The starting design is a nanobody that rests its CDR2 and nearby framework on a hydrophobic patch of CueR, a bacterial transcriptional regulator, while CDR3 meets a neighboring helix. Everything said here about structure and binding comes from computed predictions, not measurements.

Target: MNISDVAKITGLTSKAIRFYEEKGLVTPPMRSENGYRTYTQQHLNELTLLRQARQVGFNLEESGETGESV

Starting nanobody, numbered sequentially along the chain: QVQLQESGGGLVQAGGSLRLSCKASGITSNILYMTWYRQAPGKERELVALIFSNGVTGTVDSVKGRFTISRDNVQNTVYLEMNNLKPEDTAVYYCNAYDSRLNEQYWGQGTQVTVSS

Computed backbone of the complex, before any changes:
């Protein structure tokens, strides 16, 4: 599955999916020979839980001062 | 096999504080984060806070600024520091770990928190 397929299935934007990867909140996807992200069912499970957490007002906090809403 | 055991619950007056503990064993690299949930009588279990393996944390709006989740990697223990407790915080609090590879939830037995007015 590519990032577009995952976005459609999870209801997340591709931007949100990349943000979660950058913050270390999901298992990093493998890259195809062409450099495209390749996702598995495990990634879908992780991203679906993040979307559900977002819907109930989850606020992300990093080490530092203030949390950022996801 | 992931095993979780909560402790630290009890009876406390409104405005008081408690620290819950969740001792974990069998945690694998597929467990990216651990979570506190709570369930009040007659209500569905709801997310309270979570902590990722890299130290990023999150809380729901209703407990923001009052509850803090943290972890001790040496003791494999996750904590929920609860301050300025309110009667609506009364619930059974559950620790949870999710294995996303297996799509499996692991739950502790829960610890009761009762906040009197």
């Amino acid at each position: 599955m590519n990032i577009s397929d995952v976005a459609k299935i999870t209801g997340l934007t591709s931007k949100a999916i990349r943000f979660y990867e950058e913050k270390g909140l999901v298992t990093p996807p493998m890259r195809s020979e062409n450099g495209y992200r390749t996702y598995t069912q495990q990634h879908l499970n992780e991203l679906t839980l993040l979307r559900q957490a977002r819907q109930v007002g989850f606020n992300l906090e990093e080490s530092g001062e203030t949390g950022e809403s996801v | 096999q992931v095993q979780l055991q909560e402790s630290g619950g009890g009876l406390v007056q409104a405005g008081g504080s408690l620290r819950l503990s969740c001792k974990a064993s069998g945690i694998t690299s597929n467990i990216l984060y651990m979570t506190w949930y709570r369930q009040a009588p007659g209500k569905e279990r709801e997310l309270v806070a979570l902590i990722f393996s890299n130290g990023v944390t999150g809380t729901v709006d209703s407990v923001k600024g009052r509850f803090t989740i943290s972890r001790d990697n040496v003791q494999n223990t996750v904590y929920l520091e609860m301050n300025n407790l309110k009667p609506e915080d009364t619930a059974v609090y559950y620790c949870n770990a999710y294995d996303s590879r297996l799509n499996e939830q692991y739950w502790g037995q829960g610890t009761q928190v009762t906040v009197s007015s």

The patch includes the target's Leu25, Leu50 and Phe58. Beside it, the binder's Thr57 and Thr59 pair backbone to backbone with the target's Glu61 and Asn59. All mutations are in the binder, and each trial builds on the best design so far, called the parent.

Trial 1 is Leu32Ser + Asn54Met + Thr59Tyr + Tyr98Leu. The old residues meet, respectively, the target's Val26 and Glu46, its Lys23 backbone, its Asn59 backbone, and its Asn45 and Leu49. Predicted binding shows a loss relative to the parent. No reliable pose emerges, and no single mutation can be blamed.

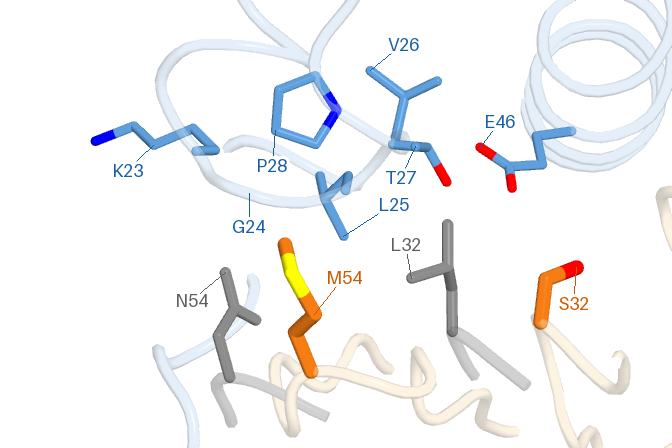
Leu32Ser and Asn54Met near the target's Lys23, Val26 and Glu46, with old side chains gray, new ones orange and target residues blue. Only one of the repeated predictions is pictured each time, with dashes for its possible hydrogen bonds; the description keeps to bonds found in a majority of the models.

Trial 2, Leu102Tyr, changes a CDR3 residue with no steady target contact. Put simply, the binder is predicted to stick much as before. Tyrosine finds no lasting partner either, which probably explains the tie.

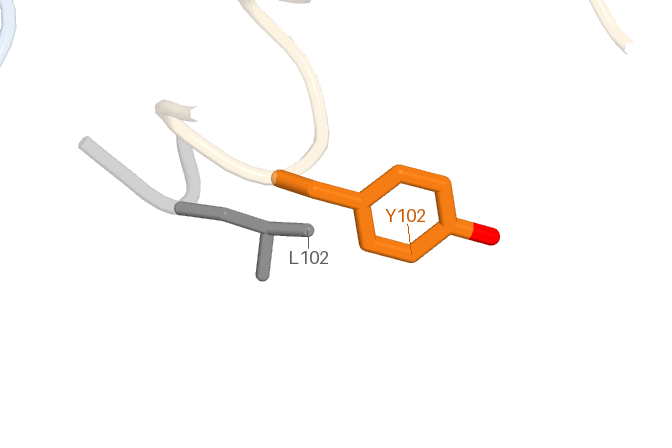
Leu102Tyr, with the old binder laid onto the new pose and no target residue close enough to draw.

Trial 3 is Asn30Ser + Leu32Phe + Thr57Ser + Tyr98Trp. Asn30 grazes the target's Gln42, and Leu32, Thr57 and Tyr98 make the contacts already described. The modelled complex seems about as tightly bound. Trp98 covers the target's Asn45, Glu46 and Leu49, but Ser30 and Phe32 lack steady contacts and Ser57 loses the backbone pairing. Gains and losses may cancel.

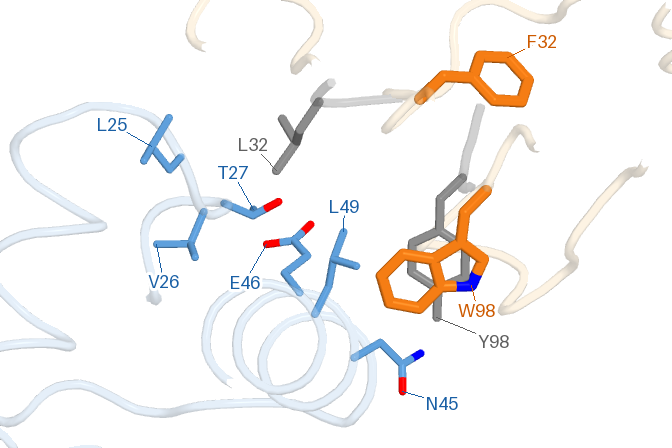
Tyr98Trp and Leu32Phe near the target's Val26, Asn45, Glu46 and Leu49.

Trial 4, Phe52Met, replaces a CDR2 ring lying against the target's Leu25 and Leu50. Next to the parent, the variant is predicted to bind worse. Its placement is uncertain; perhaps flexible methionine fits this spot less well than the flat ring.

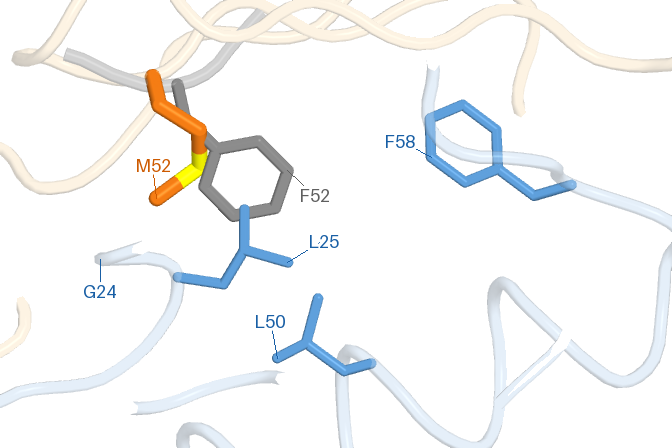
Phe52Met beside the target's Leu25, Leu50 and Phe58.

Trial 5 is Phe52Met + Thr57Lys + Gly58Asn + Asn103Gly. Besides the ring and the backbone-paired threonine, it changes Gly58, which brushes the target's Phe58 to Leu60, and Asn103, which rests on the target's Asn45. The variant is expected to bind less tightly. There is no trustworthy pose, and Phe52Met alone could account for the decline.

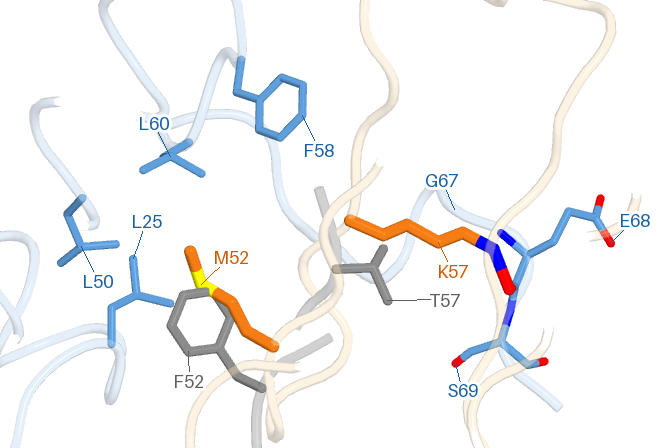
Phe52Met and Thr57Lys near the target's Leu25, Phe58 and Leu60.

Trial 6 is Tyr98His + Ser100Tyr. Tyr98 lies on the target's Asn45 and Leu49, while Ser100 hydrogen-bonds to its Gln42, Glu46 and, through the backbone, Asn45. The computed result is rough parity with the parent. His98 now hydrogen-bonds to the target's Glu46 and Tyr100 leans on its Thr27, apparently trading one set of contacts for another.

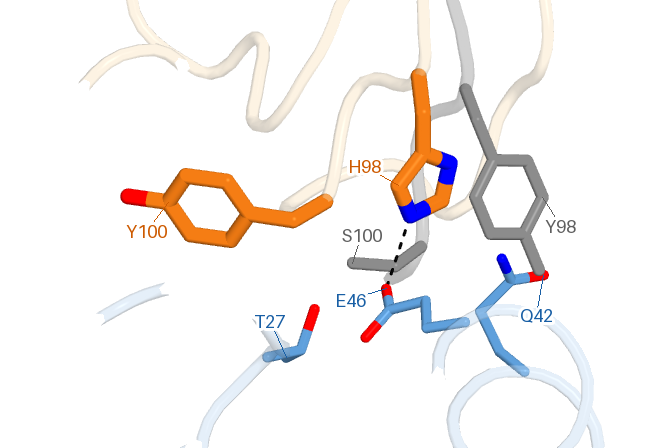
Ser100Tyr and Tyr98His near the target's Thr27, Gln42 and Glu46, with the old binder laid onto the new pose.

Trial 7, Tyr33Glu + Phe52Asp, replaces rings that cover the target's Leu49 and its Leu25 and Leu50. The binder is predicted to stick far less tightly. No convincing pose remains. Burying carboxylates against leucines is costly, and the target's Glu46 may repel them too.

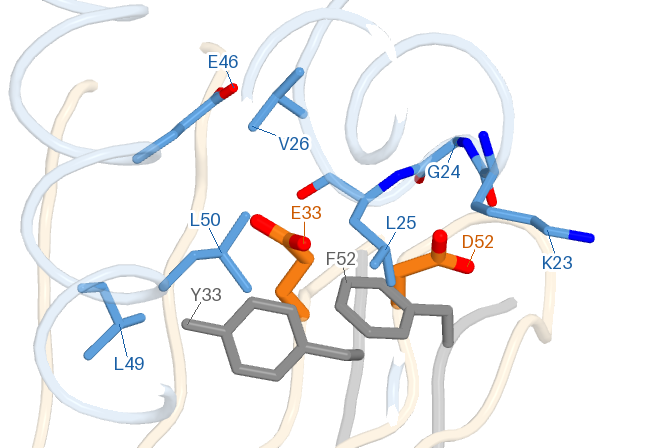
Phe52Asp and Tyr33Glu near the target's Leu25, Glu46, Leu49 and Leu50.

Trial 8, Leu50Tyr, alters a side chain that presses on the target's Phe58. The modelled complex seems more loosely bound. The pose is unresolved, but a larger side chain with a polar tip may crowd this hydrophobic spot.

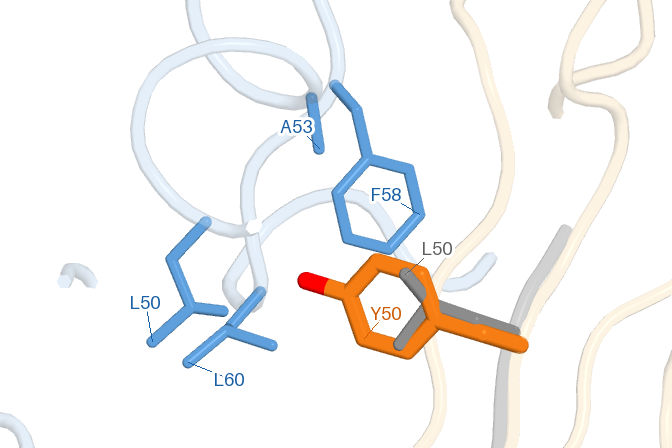
Leu50Tyr beside the target's Ala53, Phe58 and Leu60.

Trial 9 is Asn54Tyr + Gly58Ser. Asn54 hydrogen-bonds to the backbone of the target's Lys23, and Gly58 skims the target's strand. The variant is predicted to bind worse than the parent. With no dependable pose, the cause stays open between the two changes.

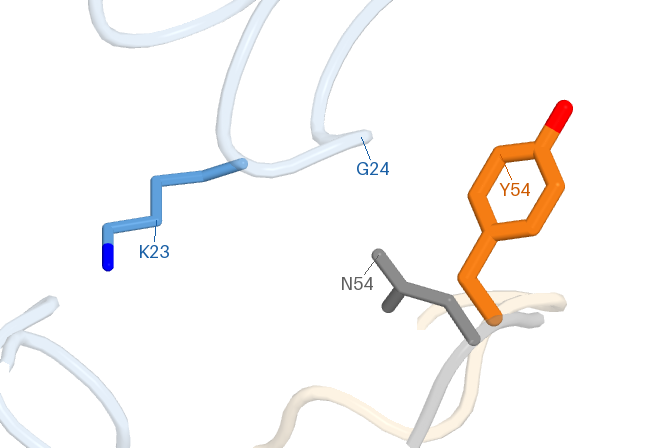
Asn54Tyr near the target's Lys23 and Gly24.

Trial 10 is Leu32Tyr + Phe52Tyr + Ser100Asp + Asn103Lys. The first two old residues lie on the target's Val26 and Glu46 and its Leu25 and Leu50; the others meet its Gln42 to Glu46 stretch. The variant is expected to bind far less tightly. It has no clear pose, though an aspartate beside the target's Glu46 is one plausible culprit.

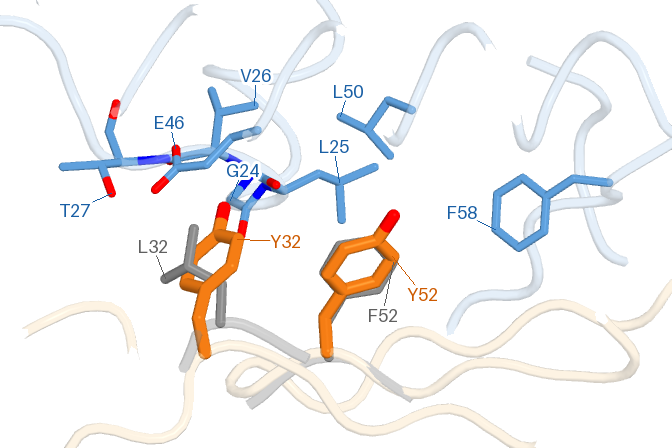
Leu32Tyr and Phe52Tyr near the target's Leu25, Val26 and Glu46, with the variant laid onto the earlier pose.

Trial 11, Thr57Gln + Tyr98Val, changes the residue paired with the target's Glu61 and the ring on its Asn45 and Leu49. Predicted binding registers a loss against the parent. The model cannot place this variant reliably; valine may be too short to cover the helix.

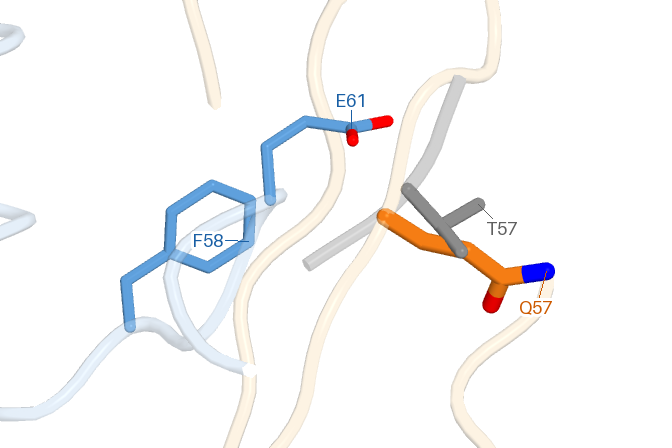
Thr57Gln near the target's Phe58 and Glu61.

Trial 12 is Ser53Tyr + Val56Ile + Ser100Pro + Glu104Arg. Ser53 and Glu104 have no steady contacts, Val56 touches the target's Leu25 and Leu60, and Ser100 bonds to its helix. The binder is predicted to stick more tightly, and all four mutations enter the new parent.

Pro100 rests against the target's Gln42 and Glu46 and keeps the backbone bond to Asn45. Ile56 touches the target's Leu25, while Tyr53 and Arg104 find no steady partner. The binder's Tyr33 gains a hydrogen bond to that leucine's backbone and takes over from Leu32 against the target's Glu46. Proline may stiffen CDR3 usefully, but the credit cannot be divided.

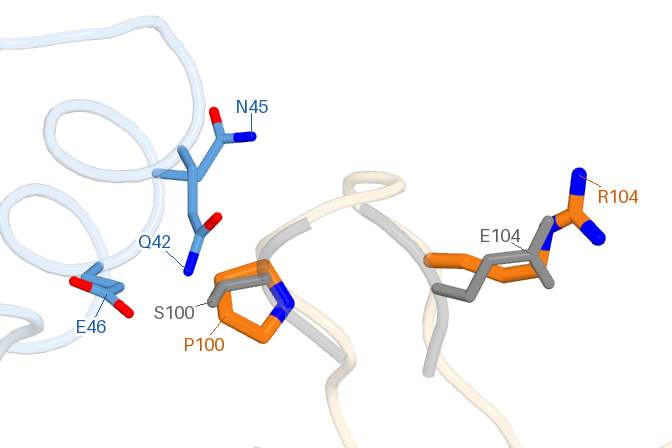
Ser100Pro and Glu104Arg, shown with the target's Gln42, Asn45 and Glu46.

Trial 13 is Thr57Gln + Gly58Leu. In this parent, Thr57 only brushes the target's Leu60 and Ser63, and Gly58 its Phe58 and Leu60. The modelled complex seems more loosely bound. Gln57 has no steady contact, yet Leu58 settles against the target's Phe58 and Leu60, and the binder's Tyr53 and Ile56 gain partners. The contacts do not explain the loss.

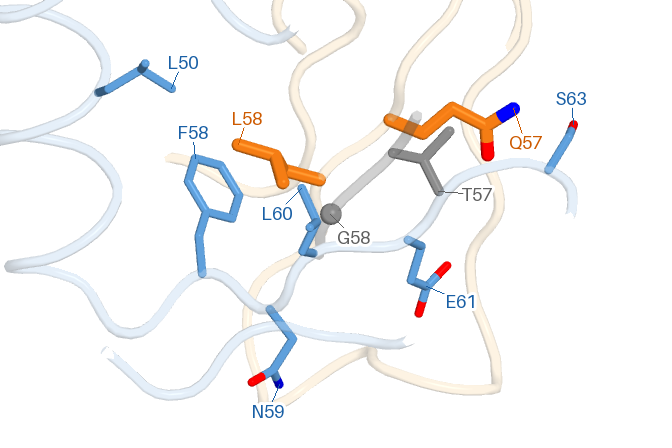
Gly58Leu and Thr57Gln beside the target's Phe58, Leu60 and Ser63.

Trial 14 tests Tyr98Val alone, replacing the ring on the target's Asn45 and Leu49. Next to the parent, it is predicted to bind far worse. No credible pose survives, suggesting that a short, branched side chain cannot stand in for a ring here.

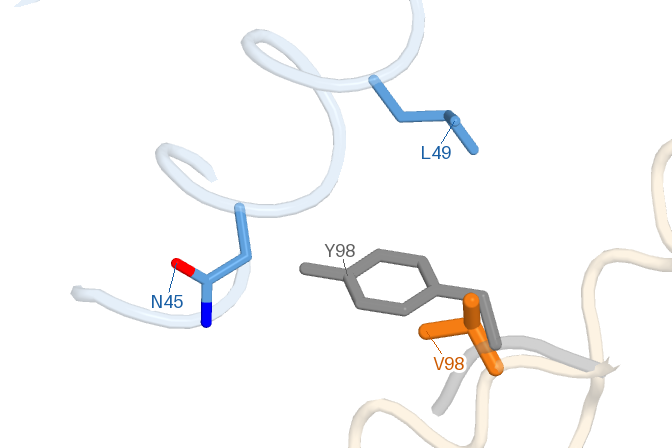
Tyr98Val near the target's Asn45 and Leu49, with the variant laid onto the earlier pose.

Trial 15 is Ile56Arg + Thr57Asp + Tyr98Trp + Pro100Ala. Ile56 touches the target's Leu25, Thr57 grazes its Leu60 and Ser63, and Tyr98 and Pro100 lie along its helix. The variant is expected to bind far less tightly. Its pose is uncertain, and either new charges beside the hydrophobic patch or a looser CDR3 could be responsible.

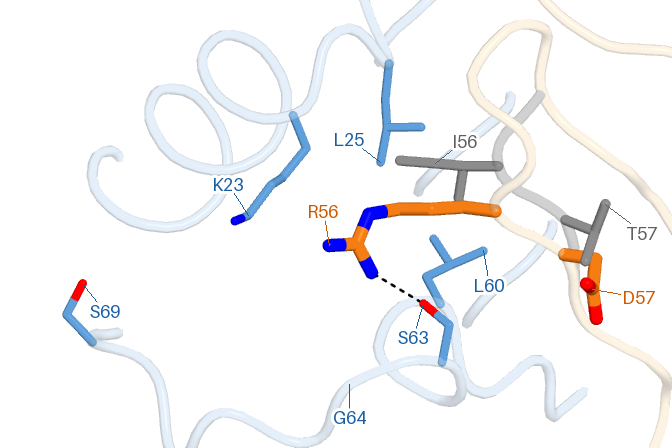
Ile56Arg and Thr57Asp near the target's Leu25, Leu60 and Ser63.

Trial 16, Asn54Arg, replaces the CDR2 residue bonded to the backbone of the target's Lys23. The computed result is a large gain in binding, and this variant becomes the parent. Arg54 only skims the target's Gly24 and Pro28. Elsewhere the binder's Leu50 reaches the target's Leu49, and Arg101 leaves the target's Gln42. These shifts hardly explain so large a gain, though attraction to the target's acidic residues might contribute.

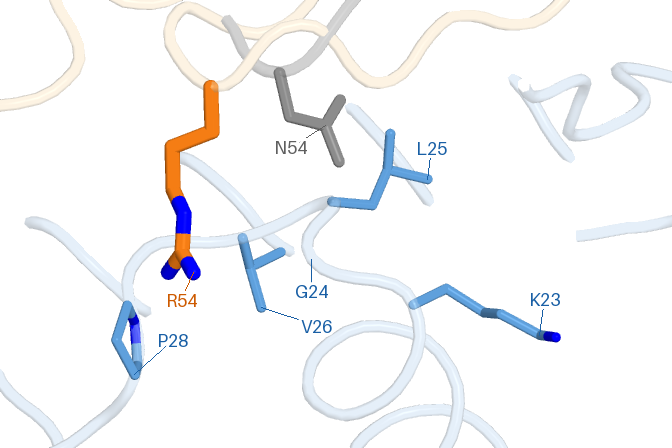
Asn54Arg near the target's Lys23, Gly24 and Pro28.

Trial 17, Phe52Asn, replaces a ring now lying along the target's Gly24, Leu25 and Val26. The binder is predicted to stick about as before, so the parent keeps phenylalanine. Asn52 hydrogen-bonds to the backbone of the target's Gly24 and Leu25, and Tyr53 gains bonds to its Thr27 and Glu46, while the binder's Leu50 loses the target's Leu49. Well-placed hydrogen bonds apparently compensate for lost hydrophobic contact.

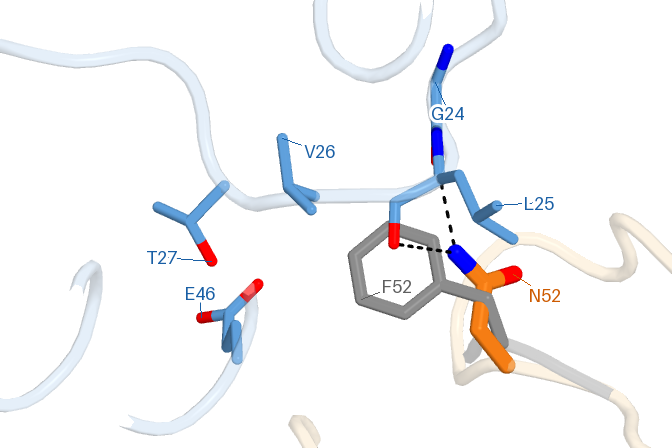
Phe52Asn beside the target's Gly24, Leu25 and Val26.

Trial 18 is Asn30Ser + Tyr98Phe. Asn30 has no steady contact, and Tyr98 rests on the target's Leu49. The modelled complex seems more tightly bound, and both mutations are kept. Ser30 stays free, while Phe98 covers the target's Asn45 and Leu49. The binder's Asp61 and Lys64 gain contact with the target's Gly57 and Asn59, though Thr57 loses a hydrogen bond. Dropping the hydroxyl may let the ring sit better, but neither mutation is tested alone.

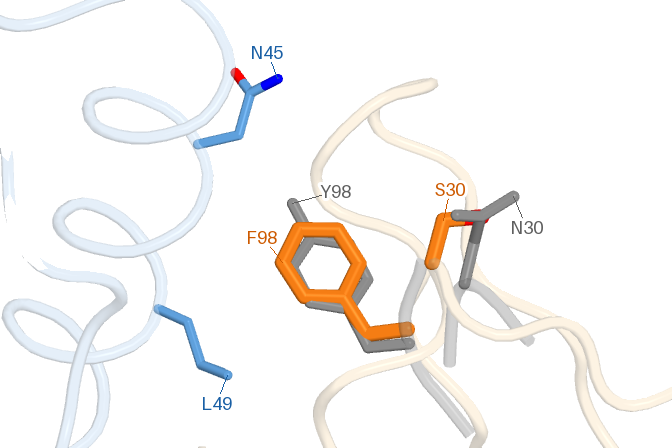
Tyr98Phe and Asn30Ser, shown with the target's Asn45 and Leu49.

This last variant is the best overall, with a confidently modelled interface and far better predicted binding than the start. It carries Asn30Ser + Ser53Tyr + Asn54Arg + Val56Ile + Tyr98Phe + Ser100Pro + Glu104Arg.

Final sequence: QVQLQESGGGLVQAGGSLRLSCKASGITSSILYMTWYRQAPGKERELVALIFYRGITGTVDSVKGRFTISRDNVQNTVYLEMNNLKPEDTAVYYCNAFDPRLNRQYWGQGTQVTVSS

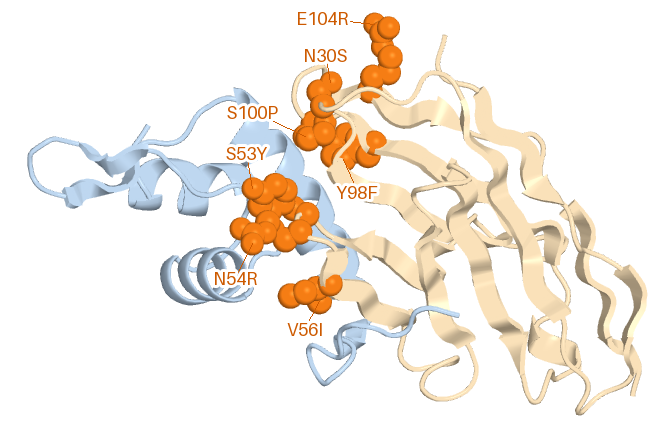
The final complex, with the target pale blue, the binder pale orange and side chains that differ from the start as orange spheres.

For this target, the predictions favor covering its Leu25, Leu49, Leu50 and Phe58 with hydrophobic side chains: the binder's Leu47, Leu50, Phe52 and Ile56, plus Tyr33, which also hydrogen-bonds to the target. Position 52 accepts asparagine in a later parent, where it can bond to the target's backbone. Position 98 prefers a ring, with phenylalanine in the best design. Arginine at 54 is the clearest single gain, for uncertain reasons. Pro100 against the helix and Tyr53 on the target's Val26 to Pro28 arrive as part of a favorable group.

The predictions also favor keeping the binder's Thr57, Thr59 and Asp61, whose backbones pair with the target's Glu61, Asn59 and Gly57 in the final model. They argue against tyrosine at binder position 50, methionine at 52, valine at 98, and acids at 33 and 52 together. Every variant that replaces the binder's Gly58 also fares worse, although always alongside other mutations.